The binder covered a surface of YfjJ, an uncharacterized Escherichia coli protein, that was made mostly of loops, with smaller contributions from strands and a helix. Aromatic and aliphatic side chains lay there among polar and positively charged ones.

Target sequence: MTYDSEFGSHVSLYRDRIKQVIDDSLNEHLNSMILRVDLHDPIDTENMDNPFFQPRVDSGAISRFTSALKAKLKHDKHIKTQRKDWPDSRHSTLRYAWVREYTKNRKRHYHLILCFNQDAYYHLGDYDLNRNTLRTMITTAWYSALGIPIDSSGKLVNYPPNGKYLLNRKRDNFEQTYSDLMNRVDYMTKVRTKIVGDGDRNFGCSRG

Starting sequence of the 74-residue minibinder: MSEKEKNKRKVLVEDGGLGVAKIPEGEVYNEEIRQKILKAAMEEFGVPADKIKLRPYTDEELDKAIEELEKKYQ

Co-folded model of the target and the binder:
């Protein structure tokens, strides 16, 4: 089943699943933070001669990313719990949905949403390899998934402007913010630039 | 493999949406491959086969299509 926009056809199933991921977050976490994140494959022109720069750009990269991020968040929670400054109300279940597309020059590109308990993670923070900010955890999870060295730029992970949505069903701005988020989701669901026939998926999400 | 042969390994999914189908390494676009791509697109997008149009495309055509989309939504 598809639906239409000025972008052409969209996949209704992707939209329904992404909506459910967001709603599951809101059902567990009254204050939910939803982040748009883009993951890029490396452009290897600067490392053509390095025999140890062997990016793992296979179909498993996105699953390795979500697993690595879960592990980093679990570790972050563990450290904070050891210091007794992480009350039970700040538990954050990682929820996500992703789509795979081509970009210009036929590079693979992932568009994601990531859902967090806002009481635990309310902003990205700086990219800083000496700190365990959310931005650093997300960025380093992608580099780990690719099996490449973490660098100071973090440029393979893009955080779109206005890509943070703070949702709470009890706030006056909920309906507008949810609508704005779903407009962003509609861009992710477009058939245009999705890939078929290579045995890999164009969509995945967390369950529950 | 020549550039022409590499381009023959790629198929656009058109009509209401522009998807990309990749032909497995070493294969050539033929009726068997077309049917596999149609099945994959039907399952992926949840659309009947008669709403899916397939054609060969070049890298330049894909780059142009993506560029037009990106300009529209900067």

All structures and effects on binding described here were computed, and none was measured. Each design was made from the best one so far, called the baseline, and compared with it.

K8R, when placed in the starting sequence, was predicted to be highly favorable to binding. The starting binder had no reliable placement on the target, whereas this design settled into one. Binder Arg8 sat in a loop and made no lasting target contact, so the contacts did not explain why exchanging one positive side chain for another mattered. This design became the baseline.

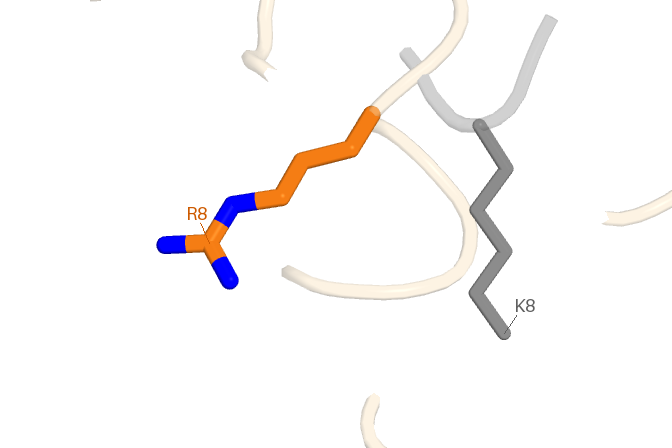
K8R is shown with no target residue near enough to draw, in the close-up colours of gray for old side chains, orange for new ones and blue for target residues. In every panel, a dashed line is a polar contact in that particular model; the discussion ignores those that don't recur across predictions.

The computed effect of L18I on binding was severely detrimental. Leu18, in the binder's second strand, had rested against target Thr193 and formed a backbone hydrogen bond with target Lys194. With isoleucine, which branches closer to the backbone, no dependable complex emerged. The altered shape may have fitted poorly in this particular baseline, which was retained.

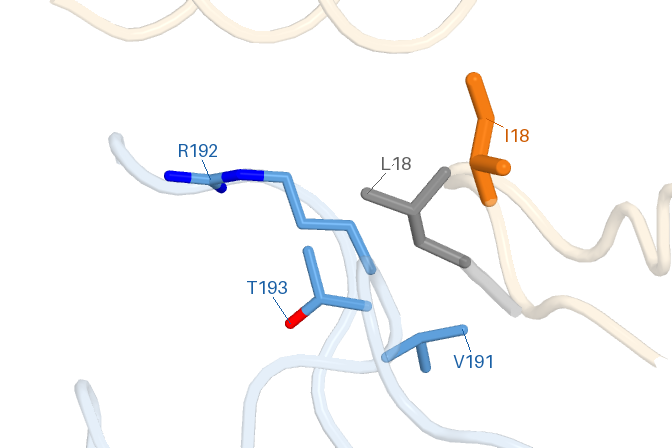
L18I is shown beside target Val191, Arg192 and Thr193.

In the presence of K4E+R8K+E70K, predicted binding appeared greatly diminished, and the binder lost its defined position. Neither Lys4 in its first helix nor Arg8 had steadily engaged the target. Glu70, in its third helix, had lain near the like charge of target Glu101, so lysine might have relieved a repulsion. Undoing K8R was a plausible cause of the loss, although the edits were not separated.

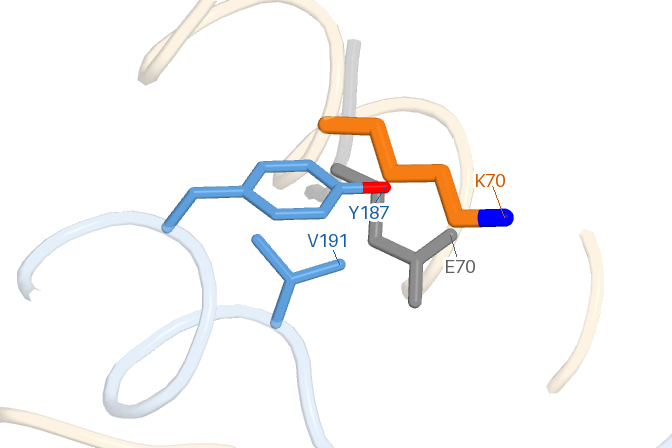
E70K is shown with target Tyr187 and Val191, with the old binder overlaid on the new pose.

For D15A+Q35E, the modelled binding outlook was positive. Binder position 15, in a loop, and position 35, in the second helix, had no persistent target contacts before or after. The binder shifted, however: its Glu44 gave up a hydrogen bond to target Tyr14 and came to lie against target Lys194, while its Phe45 left target Val196. The benefit was presumably indirect, and both edits entered the baseline.

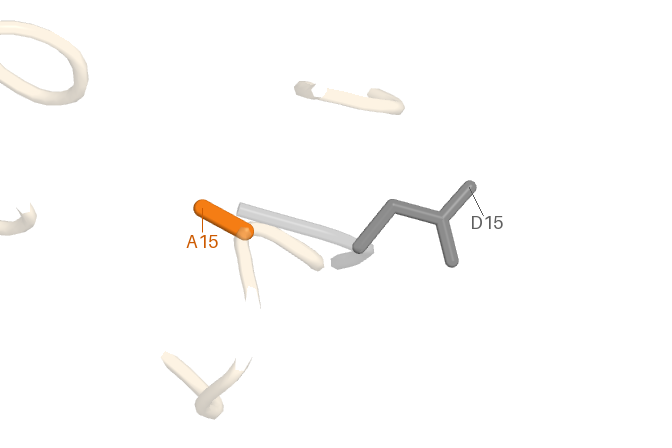
D15A is shown with the old binder overlaid on the new pose and no target residue within drawing range.

Calculations indicated that G19E+D63E+Q74K strongly disfavored complex formation, leaving no credible binding arrangement. Gly19 in the binder's second strand had grazed target Thr193, Lys194 and Val196. Asp63 in its third helix had formed a salt bridge with target Arg106, and its terminal Gln74 had leaned on target Val191 and Arg192 while hydrogen bonding to Thr193. Crowding at position 19 was one possible cause, alongside a longer acid at 63 and a lost amide at 74.

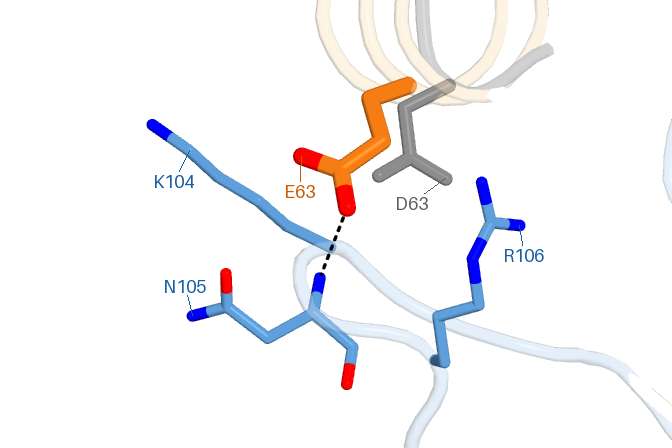
D63E is shown with target Lys104, Asn105 and Arg106, with the old binder overlaid on the new pose.

Placed in the baseline, G19H+A40M seemed very unfavorable to predicted binding. Binder Gly19 had only brushed the target, as had Ala40 of the second helix, near target Val196 and Gly197. With both enlarged, the binder could not be placed reliably, suggesting that at least one of these light contacts marked a tight space.

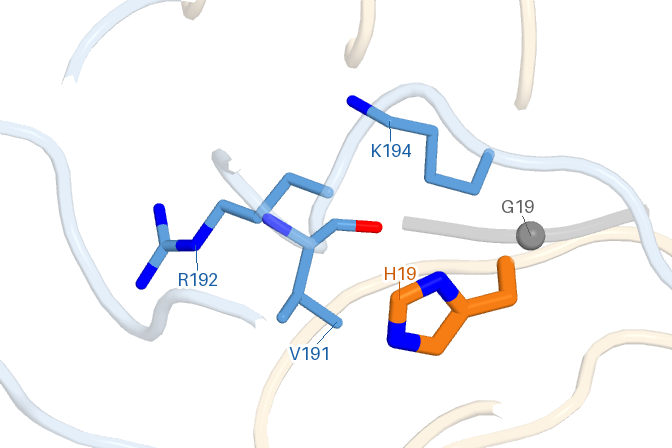
G19H is shown with target Val191, Arg192 and Lys194, with the old binder overlaid on the new pose.

The predicted effect of A21V+A40H+E44H was also severely detrimental, and no settled complex remained. Ala21 in the binder's second strand had lain against target Val196, which binder Ala40 also skimmed. Binder Glu44 had made a salt bridge to target Lys194 and a hydrogen bond to target Asn202. Histidine could not supply that negative charge, and added bulk near Val196 may have contributed.

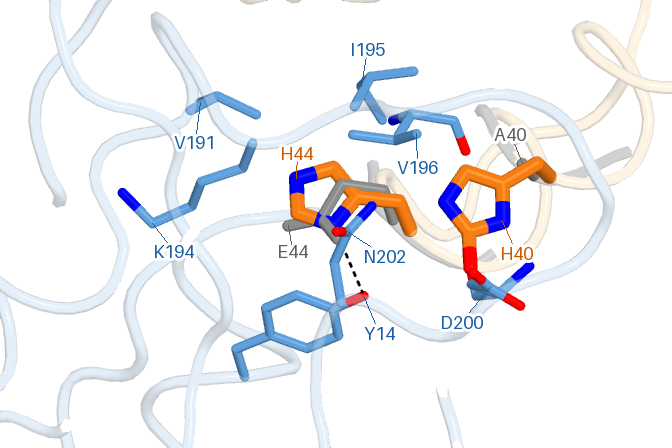
E44H and A40H are shown with target Tyr14, Val191, Lys194, Ile195, Val196, Asp200 and Asn202, with the old binder overlaid on the new pose.

With V20N, modelled binding appeared sharply diminished. Val20 in the binder's second strand had packed against target Tyr102 while its backbone hydrogen bonded to those of target Lys194 and Val196. Asparagine is similar in size but polar and less suited to strands. It probably undermined both roles, since the design found no convincing position.

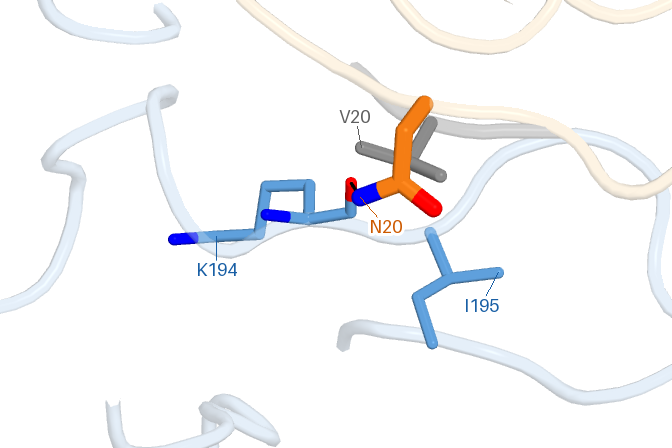
V20N is shown with target Lys194 and Ile195, with the old binder overlaid on the new pose.

The computed binding outlook for E70L was negative. Binder Glu70 had just reached target Thr193, whereas leucine settled against target Phe7. The binder moved, bringing its Leu18 onto Phe7 too, its Phe45 onto target Tyr3 and its Asp59 into a salt bridge with target Arg106. These new contacts apparently did not compensate for leaving the earlier arrangement.

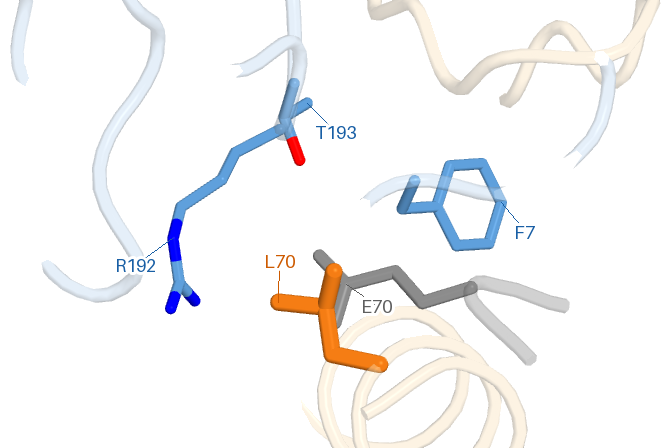
E70L is shown beside target Phe7, Arg192 and Thr193.

Calculations indicated that L18S+V20A heavily disfavored complex formation. Both edits shortened side chains on the binder's second strand, which had met target Thr193 and Tyr102, respectively. Backbone hydrogen bonds remained chemically possible, yet no clear binding mode survived, suggesting that they needed support from side-chain packing.

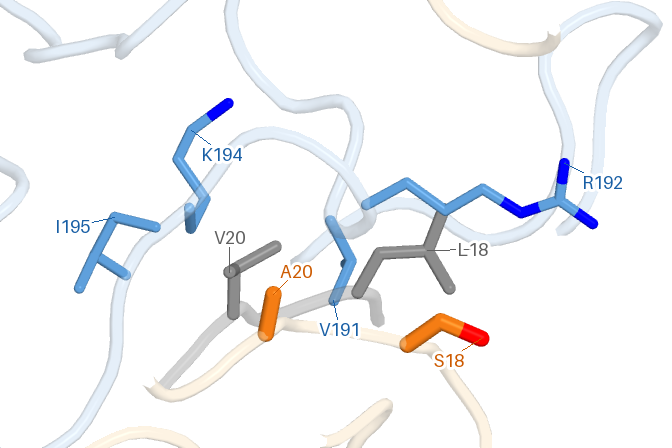
V20A and L18S are shown with target Val191, Arg192, Lys194 and Ile195, with the old binder overlaid on the new pose.

P48S+P56A, when placed in the baseline, was predicted to be highly unfavorable to binding. Neither binder Pro48, in a loop, nor Pro56, in the third strand, had held a target contact, so the interface did not explain why the placement became uncertain. Proline restricts the backbone, and one or both may have helped maintain the fold.

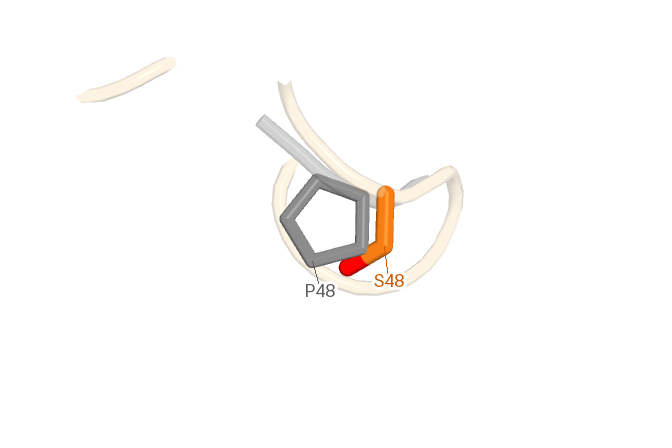
P48S is shown with the old binder overlaid on the new pose and no target residue near enough to draw.

The effect of L18I+V20A on computed binding was strongly detrimental. The binder's packing against target Thr193 and Tyr102 and its backbone pairing with Lys194 and Val196 gave way to an ill-defined complex. Alanine may have been too short to reach Tyr102, but L18I had already fared poorly alone, so neither edit could be singled out.

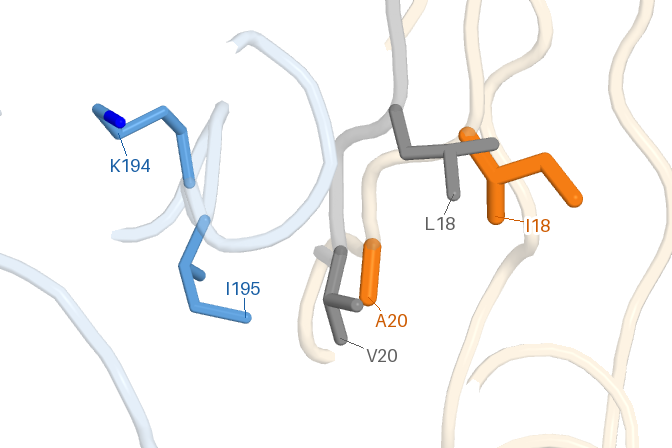
V20A and L18I are shown with target Lys194 and Ile195, with the old binder overlaid on the new pose.

In the presence of D63A, predicted binding appeared essentially unaffected. The salt bridge to target Arg106 disappeared, and alanine only skimmed target Lys104. Binder Lys10 gained packing with target Tyr102, as did binder Val20 with target Thr193, while binder Glu44 traded packing against target Lys194 for a backbone hydrogen bond with target His10. These adjustments may have offset the loss, or the bridge may have contributed little. The baseline kept Asp63.

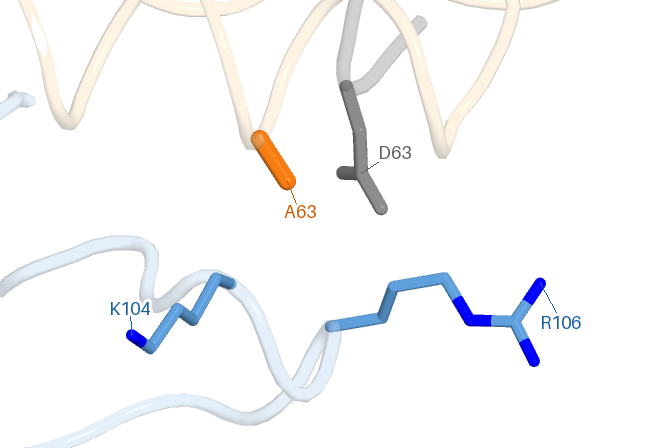
D63A is shown beside target Lys104 and Arg106.

For A15G+L18I+R55Y, the predicted binding outlook was positive, and the edits were kept. Binder Ile18 preserved leucine's contacts with target Thr193 and Lys194, while position 15 and third-strand position 55 still made no lasting ones. Binder Phe45 returned to target Val196, binder Ile66 met target Thr193, and binder Asp59 formed a salt bridge with target Arg106, although Glu44 lost its packing against Lys194. Isoleucine was thus acceptable in this setting, perhaps because the accompanying edits altered how the strand sat.

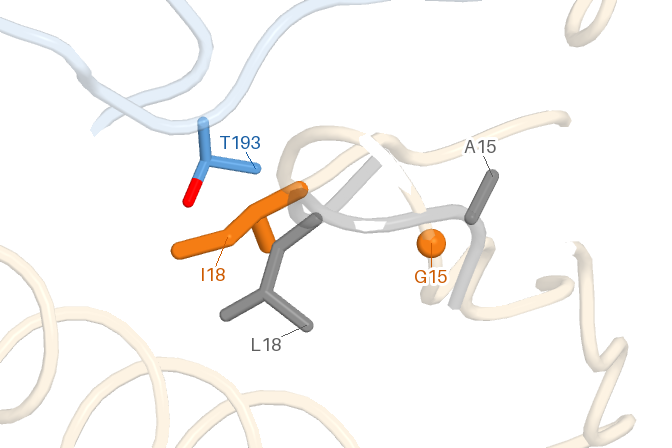
L18I and A15G are shown with target Thr193.

This design was the best overall, differing from the start by K8R+D15G+L18I+Q35E+R55Y. It was predicted to bind far better than the starting binder, with moderate confidence in its interface.

Final sequence: MSEKEKNRRKVLVEGGGIGVAKIPEGEVYNEEIREKILKAAMEEFGVPADKIKLYPYTDEELDKAIEELEKKYQ

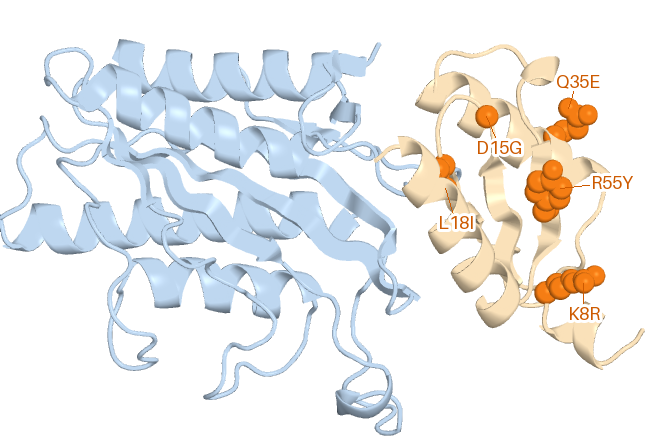
The whole final complex is shown with the target pale blue, the binder pale orange and side chains that differ from the start as orange spheres.

The predictions favored a binder strand paired with the backbone of target Lys194 and Val196. It carried valine at position 20 against target Tyr102 and Thr193, and leucine or, depending on context, isoleucine at 18. In the binder's second helix, polar Glu44 hydrogen bonded to target Asn202, and aromatic Phe45 covered Lys194 and Val196. In its third helix, hydrophobic Leu62 and Ile66 met Tyr102, Glu70 hydrogen bonded to Thr193, and Tyr73 engaged target Ser9 and Val191. The binder's acidic Asp59 and Asp63 faced target Arg106, although Asp63 appeared dispensable.

The predictions also favored keeping binder Arg8, and avoiding asparagine at 20 and leucine at 70. Less certainly, because the edits came in groups, they argued against enlarging binder Gly19, Ala21 or Ala40, shrinking positions 18 and 20, or replacing Glu44, Pro48 or Pro56.